# Redesigning a minibinder against an anti-sigma factor antagonist

The target was an anti-sigma factor antagonist from Alphaproteobacteria, possibly a single domain of the full protein.

Target sequence: MDYTVHTAADGLRVTLSGRMTLIDHEKFRNVVDAIEKAEGTVCIFDLTKLEFVDSSGLGMFLIARDVALPKKMEIELFGAQESVKRILQIAKFQTLFRVTP

The starting minibinder, 76 residues long: SDFFEFFAEVFAKLLEIIAKTEGDFDEEELEKVRNFVKEFKKAKTRGDRRKFIKDFANEVKNEDLKILILSAEFRQ

Modelled complex:
Amino acid sequence: MDYTVHTAADGLRVTLSGRMTLIDHEKFRNVVDAIEKAEGTVCIFDLTKLEFVDSSGLGMFLIARDVALPKKMEIELFGAQESVKRILQIAKFQTLFRVTP
Amino acid sequence: SDFFEFFAEVFAKLLEIIAKTEGDFDEEELEKVRNFVKEFKKAKTRGDRRKFIKDFANEVKNEDLKILILSAEFRQ
């Protein structure tokens, strides 16, 4: 998985691409660190280029949520496609995150 | 320190969320998920967890739930 972090006054935008699996744990800690240090009230994960996520990858979003909630930062999962959209629905992520087309 | 233990813990958390969700799964399937989460948390090795995941996926009838269970990859 590859990522880009864009910071703004109102929050973060994190673009994810490729395949998000267990081997991406160390790389994703950089995203969690950015959320922890960020100002603002929103973190948007742009999933439009994400091709695949497994249960380990879903767990990484839960870690991000655990860091964001105490600082009253909302996490949005934007633009999930095909298999990624389906696994988010199966995991009931719409009950935990703001999920947008 | 131990990436395997870390991700096993977050995977168990994910399945707990699903086990508490009603509506999309019948009560028998939800009870199976609850029991799986309980037993999965007790597993100590990567091999035990992979075997337990495979065995549980074979018991589950819901294809979407089976996909989620089997998607737990510990290597590429």

The target site was mostly helical, comprising L22, I23 and H25, a stretch with S55, S56, L58, G59, M60, L62, I63 and D66, and another with I87, I90, A91, F93 and L96. Loops supplied D54 and K92.

All structures and binding effects described here were computed, and none was measured. Each candidate was built from the working design, the best so far, and compared with it. Changes always refer to binder residues.

## Candidate 1

F6L and I17L altered the first helix, and E73A a loop near the C-terminus. The starting design had no reliable pose, so the old residues had no assignable contacts. The candidate scored below the start. It also lacked a reliable pose, leaving the drop unexplained.

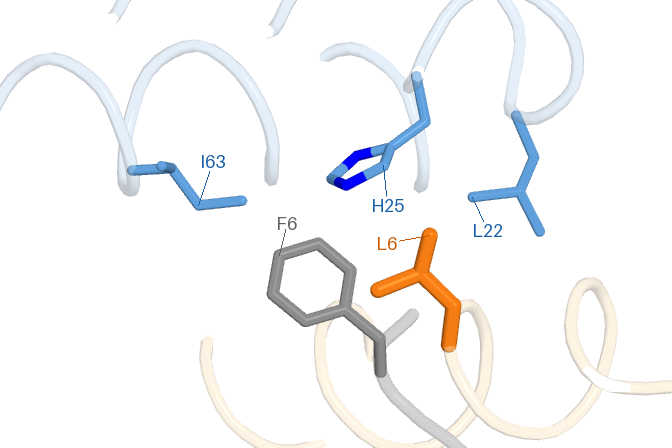
F6L near target L22, H25 and I63, with the old side chain gray, the new one orange and target residues blue. Each close-up shows one of several predicted models, with close polar atoms joined by dashes; some don't hold up in repeat predictions, and the text doesn't count them.

## Candidate 2

F11W enlarged an aromatic in the first helix, and A72K added a charge to the C-terminal loop. Neither old residue had a known partner. Together the changes were predicted to be harmful. The binder's placement remained uncertain, and neither could be singled out.

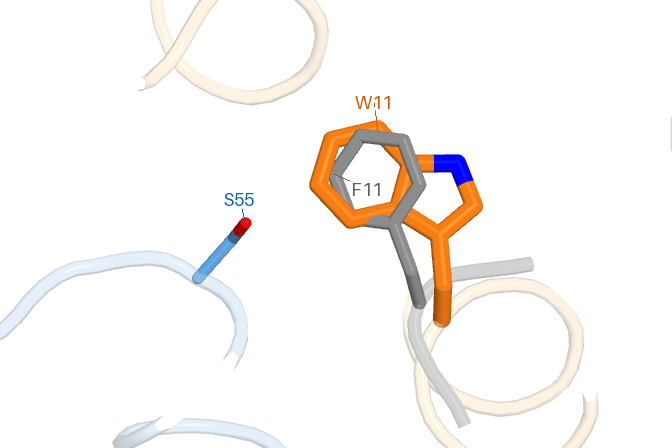
F11W beside target S55.

## Candidate 3

L68Y replaced a fourth-helix leucine, whose contacts were unknown, with a larger ring bearing a hydroxyl. The result was inferior by the score. Tyrosine itself was therefore disfavored here, though no dependable pose showed why.

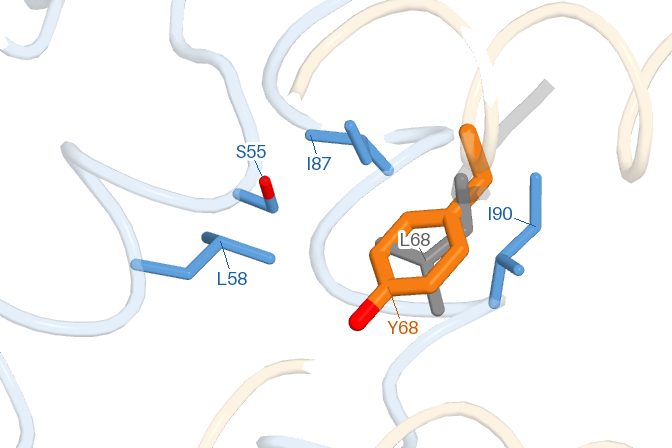
L68Y with target S55, L58, I87 and I90.

## Candidate 4

F3M and I18Y changed opposite ends of the first helix, and D64N removed a charge from the fourth. None of the old residues could be placed on the target.

The modelled interaction got stronger, and a credible pose emerged. M3 lay against target L22, I23 and H25, Y18 against A91 and K92, and N64 against I90. Flexible methionine may have fitted its patch well, and neutral asparagine may have suited a hydrophobic neighbor better than aspartate, but the effects were not separated. This became the working design.

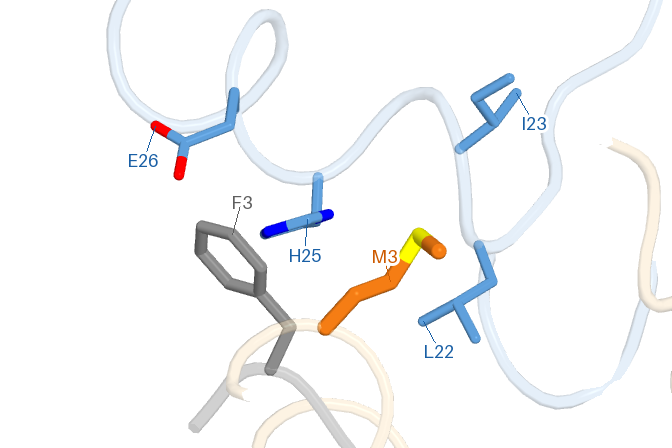
F3M with target L22, I23, H25 and E26.

## Candidate 5

D2E and F7N in the first helix were combined with R75Q in the C-terminal loop. D2 had no lasting contact, F7 rested on target L22 and S56, and R75 sat near the like-charged target R19.

The combination was predicted to be damaging, and the pose became unreliable. Replacing a hydrophobic ring with a small polar group plausibly cost more than any relief of charge repulsion returned.

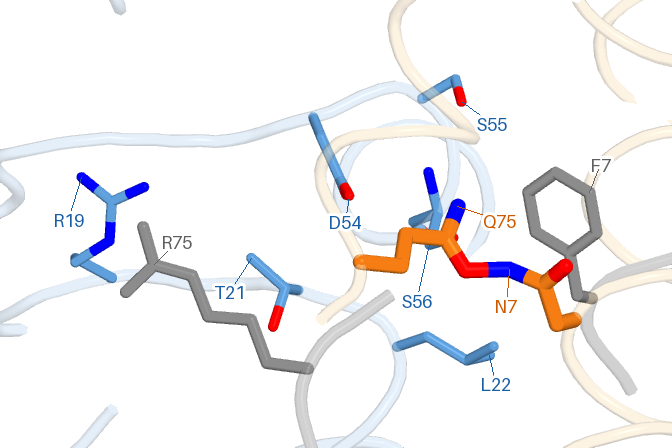
R75Q and F7N overlaid on the earlier design's pose, with target R19, L22, D54, S55 and S56.

## Candidate 6

L68Y was paired with the loop change F74M. In the working design, L68 nestled against target I87, I90 and A91, while F74 touched target L22.

This candidate scored far below the working design and had no trustworthy pose. Tyrosine may have been too bulky or polar for the leucine's place, consistent with candidate 3, although F74M could have contributed.

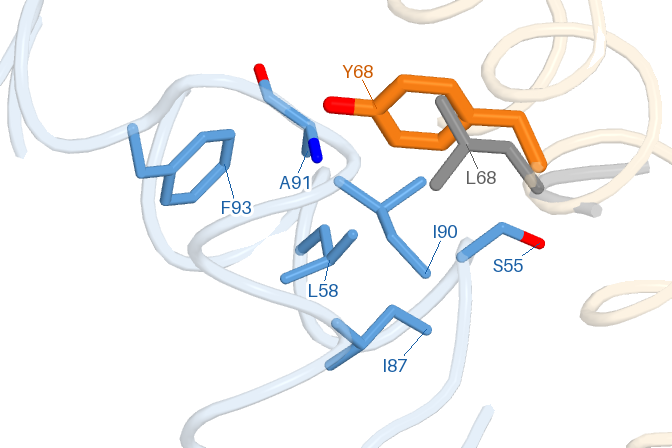
L68Y overlaid on the earlier design's pose, with target S55, L58, I87, I90, A91 and F93.

## Candidate 7

E22S shortened a loop residue that formed a salt bridge with target K92. I53M changed a third-helix residue with no steady target contact.

The pair was predicted to be advantageous and was kept. Neither new residue touched the target consistently, although binder F6 gained contact with target L22. The salt bridge was evidently dispensable, but the contacts did not clearly explain the gain.

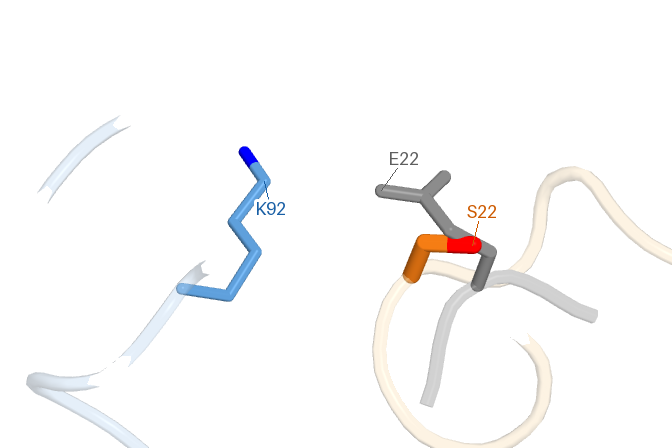
E22S near target K92.

## Candidate 8

F6V put a small branched side chain in the first helix, where phenylalanine had spanned target L22, H25, M60 and I63. It was superior by the score and was carried forward.

V6 retained only H25. Elsewhere, binder V10 reached target S56, T21 reached L96, and the backbone of S22 formed a hydrogen bond with K92. Binder M3 lost target H25, V10 lost I63, and L68 lost I87. Removing bulk probably let the helix settle differently along its length.

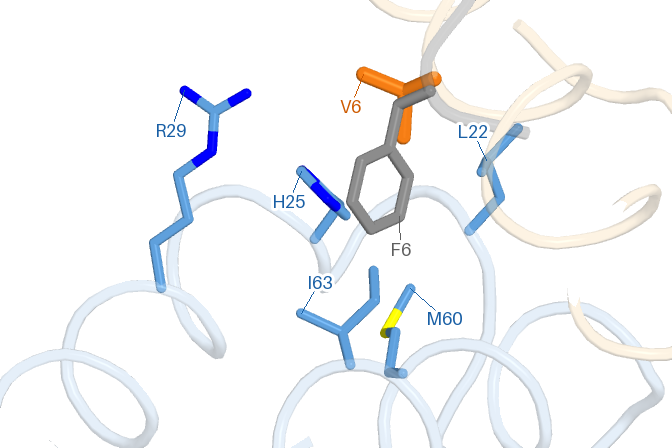
F6V with target L22, H25, R29, M60 and I63.

## Candidate 9

V10L lengthened a first-helix residue lying on target S56 and G59. E31A changed a second-helix residue with no persistent target contact.

The modelled interaction got weaker. L10 touched target G59, M60 and I63, and the hydrogen bond from binder S22 to K92 disappeared. That loss may have mattered, but either change could have been responsible.

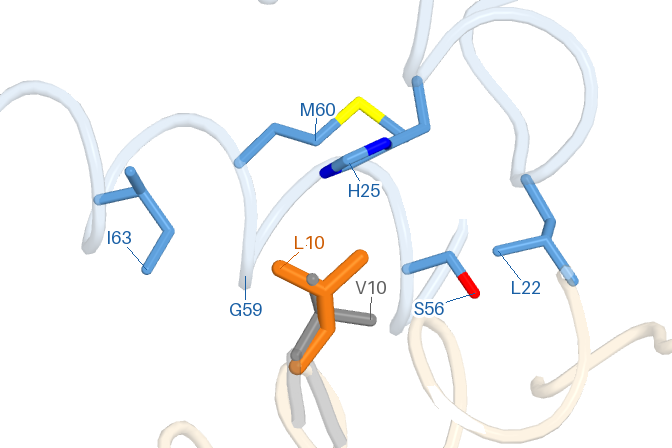
V10L with target L22, H25, S56, G59, M60 and I63.

## Candidate 10

I17T, F25L and I67V each reduced a side chain. First-helix I17 had touched target L62 and L96, fourth-helix I67 had touched I90, and the binder's loop residue F25 had no regular partner.

The candidate scored far above the working design and replaced it. T17 and V67 kept their predecessors' partners, and L25 still had none. Binder V6 gained target L22, while M3 lost I23. Smaller side chains may have allowed a closer fit, but these modest shifts did not account for so large a gain or identify its source.

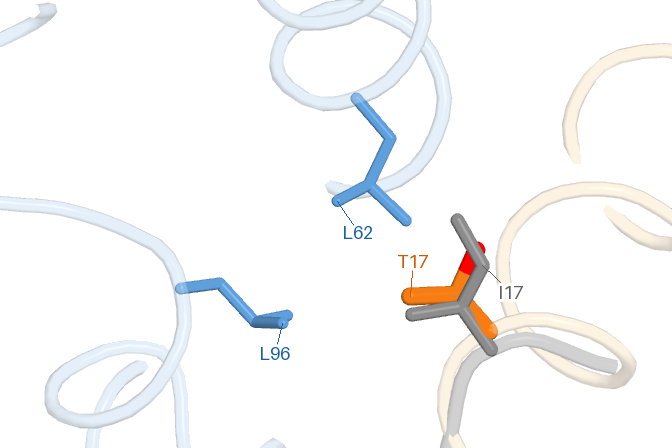
I17T with target L62 and L96.

## Candidate 11

A72G removed the methyl group from a loop residue that only grazed target S55. The change was predicted to be harmful. Glycine grazed S55 too, so the contacts offered no explanation, though added loop flexibility may have carried a cost.

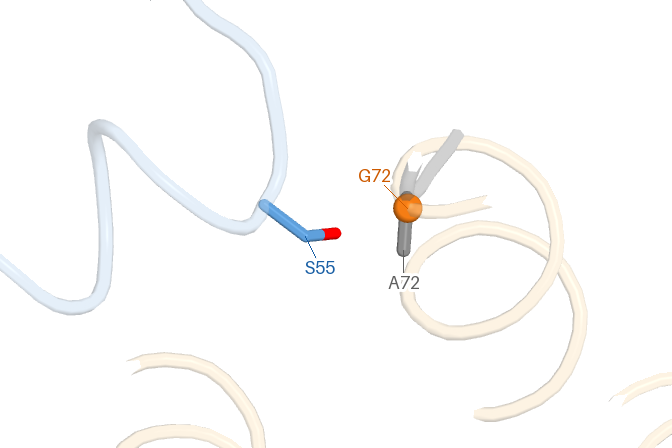
A72G beside target S55.

## Candidate 12

V6Y introduced a ring where first-helix valine touched target L22 and H25. D24R reversed the charge of a loop residue that formed a salt bridge with target K92.

The modelled interaction got much weaker, and the binder shifted. Y6 now met target I90 and R24 met D66, while binder F11 lost S55 and T21 lost L96. Crowding at position 6 would agree with candidate 8, but replacing the acidic partner of K92 was also a plausible cause.

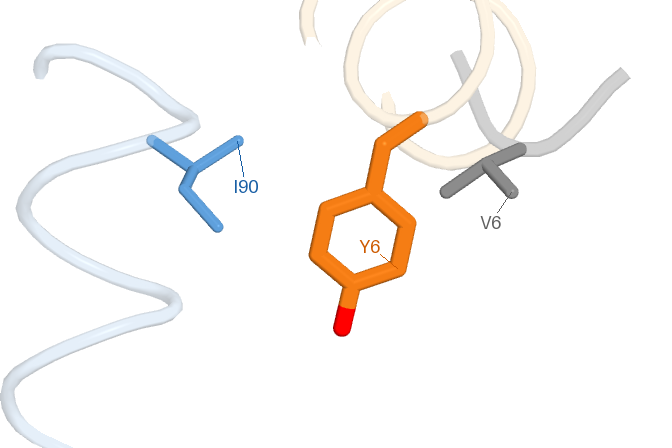
V6Y near target I90, with the old binder overlaid on the new pose.

## Candidate 13

V10H and L14Y changed the middle of the first helix, and A72N the C-terminal loop. V10 had covered target S56 and G59, L14 had touched S55, L58 and L62, and A72 had brushed S55.

The set was predicted to be severely damaging, and no reliable pose remained. Larger, more polar rings probably fitted poorly where aliphatic side chains had met the target helix, though no change was isolated.

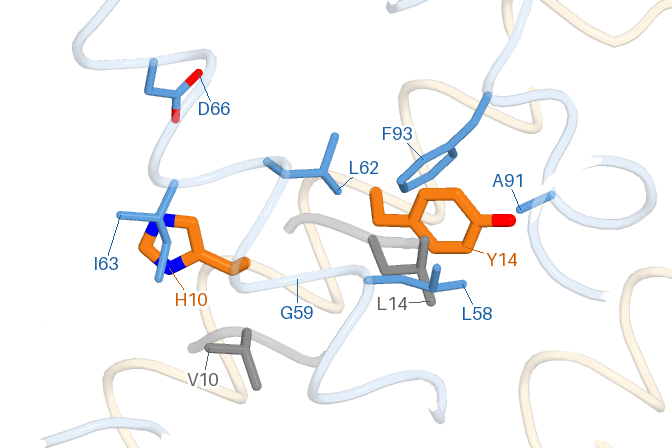
L14Y and V10H with target L58, G59, L62, I63, D66, A91 and F93.

## Candidate 14

F7L and K13R were conservative first-helix changes. F7 lay against target L22, while K13 rested on L62 and formed a salt bridge with D66.

The result was far inferior by the score. Both replacements kept the same partners, and binder L14 even gained target F93. The contacts did not explain the drop, and similar chemistry proved no guarantee of a similar prediction.

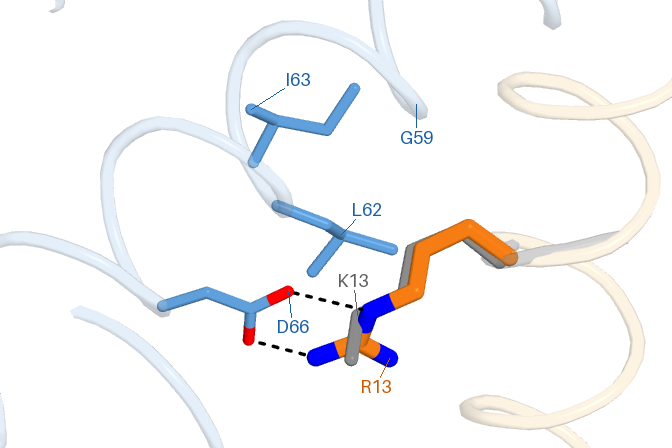
K13R with target G59, L62, I63 and D66.

## Candidate 15

V10L was combined with N64V in the fourth helix. V10 had touched target S56 and G59, and N64 had touched I90.

The candidate fell far below the working design in score. L10 added target M60, V64 kept I90, and binder L14 gained F93. However, binder Y18 lost A91, and L68 lost both I90 and A91. Valine, branched close to the backbone, may have disturbed the fourth helix's seating, though this pairing could not establish that.

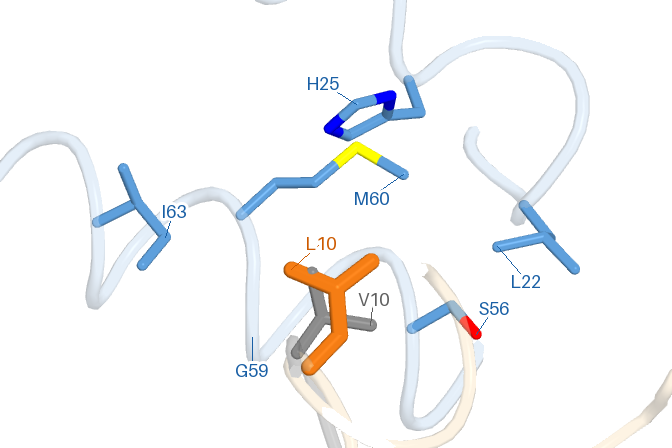
V10L among target L22, H25, S56, G59, M60 and I63.

## Candidate 16

E5R and E9F replaced two first-helix glutamates. E5 had no stable target contact, and E9 only skimmed target I63.

The changes were predicted to be helpful and entered the working design. F9 packed against I63, while R5 stayed clear of the target. Giving an isoleucine a hydrophobic neighbor was the likelier reason, although the altered charge may also have helped.

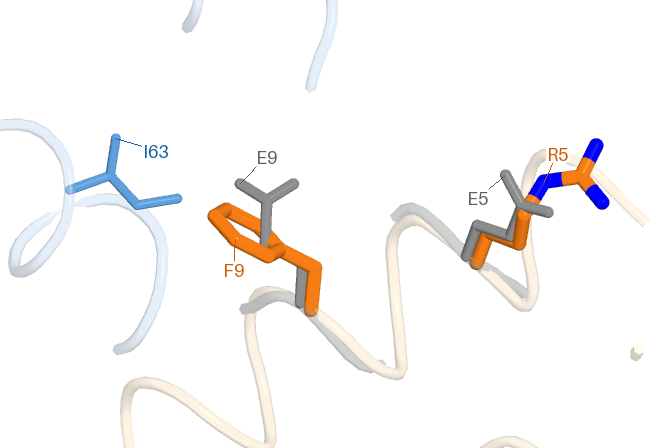
E9F and E5R, with target I63.

## Candidate 17

V10L was made alone, at the valine covering target S56 and G59. It was predicted to be tolerated, scoring about level, and the working design retained valine.

L10 kept both partners and added M60 without evident benefit. This pointed toward E31A and N64V as the liabilities in candidates 9 and 15, although those had different backgrounds.

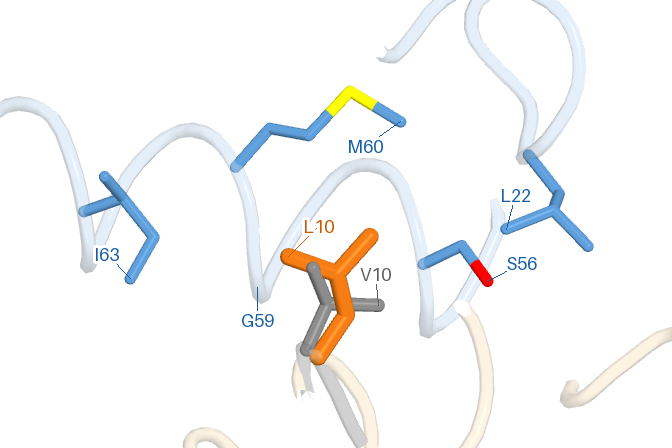
V10L alongside target L22, S56, G59, M60 and I63.

## The final design

Candidate 16 was the best overall, scoring far above the start with a confidently predicted interface. It carried F3M, E5R, F6V, E9F, I17T, I18Y, E22S, F25L, I53M, D64N and I67V.

Final sequence: SDMFRVFAFVFAKLLETYAKTSGDLDEEELEKVRNFVKEFKKAKTRGDRRKFMKDFANEVKNENLKVLILSAEFRQ

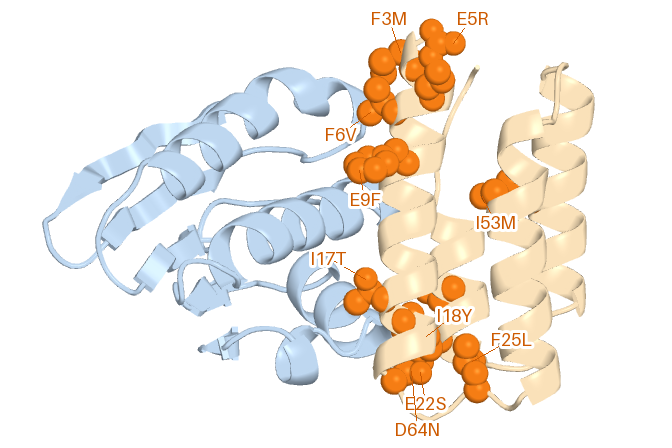
The final complex, with the target pale blue, the binder pale orange and side chains that differ from the start as orange spheres.

## What this target wants from a binder

The predictions favored a largely hydrophobic first helix laid across the site. Binder M3, V6 and F7 covered target L22, with M3 and V6 also meeting H25. Position 6 preferred small valine to phenylalanine, and position 10, over target S56 and G59, accepted valine or leucine. Binder F9 met target I63, F11 met S55, and aliphatic L14 met S55, L58 and L62. Further along, compact threonines at 17 and 21 reached target L96, and Y18 lay on A91 and K92.

The favored designs also kept salt bridges from binder K13 to target D66 and from binder D24 to target K92, while position 22 needed no charge. On the fourth helix, neutral N64 and aliphatic V67 and L68 gathered around target I90, with L68 also making a backbone hydrogen bond to S55.

The predictions argued most directly against tyrosine at 68 and glycine at 72. Combined changes also cautioned against rings at 6, 10 and 14, replacing F7 or K13, reversing the charge at 24, and valine at 64. Overall, they favored side chains sized to let both helices sit on the target, since an extra contact did not reliably strengthen predicted binding.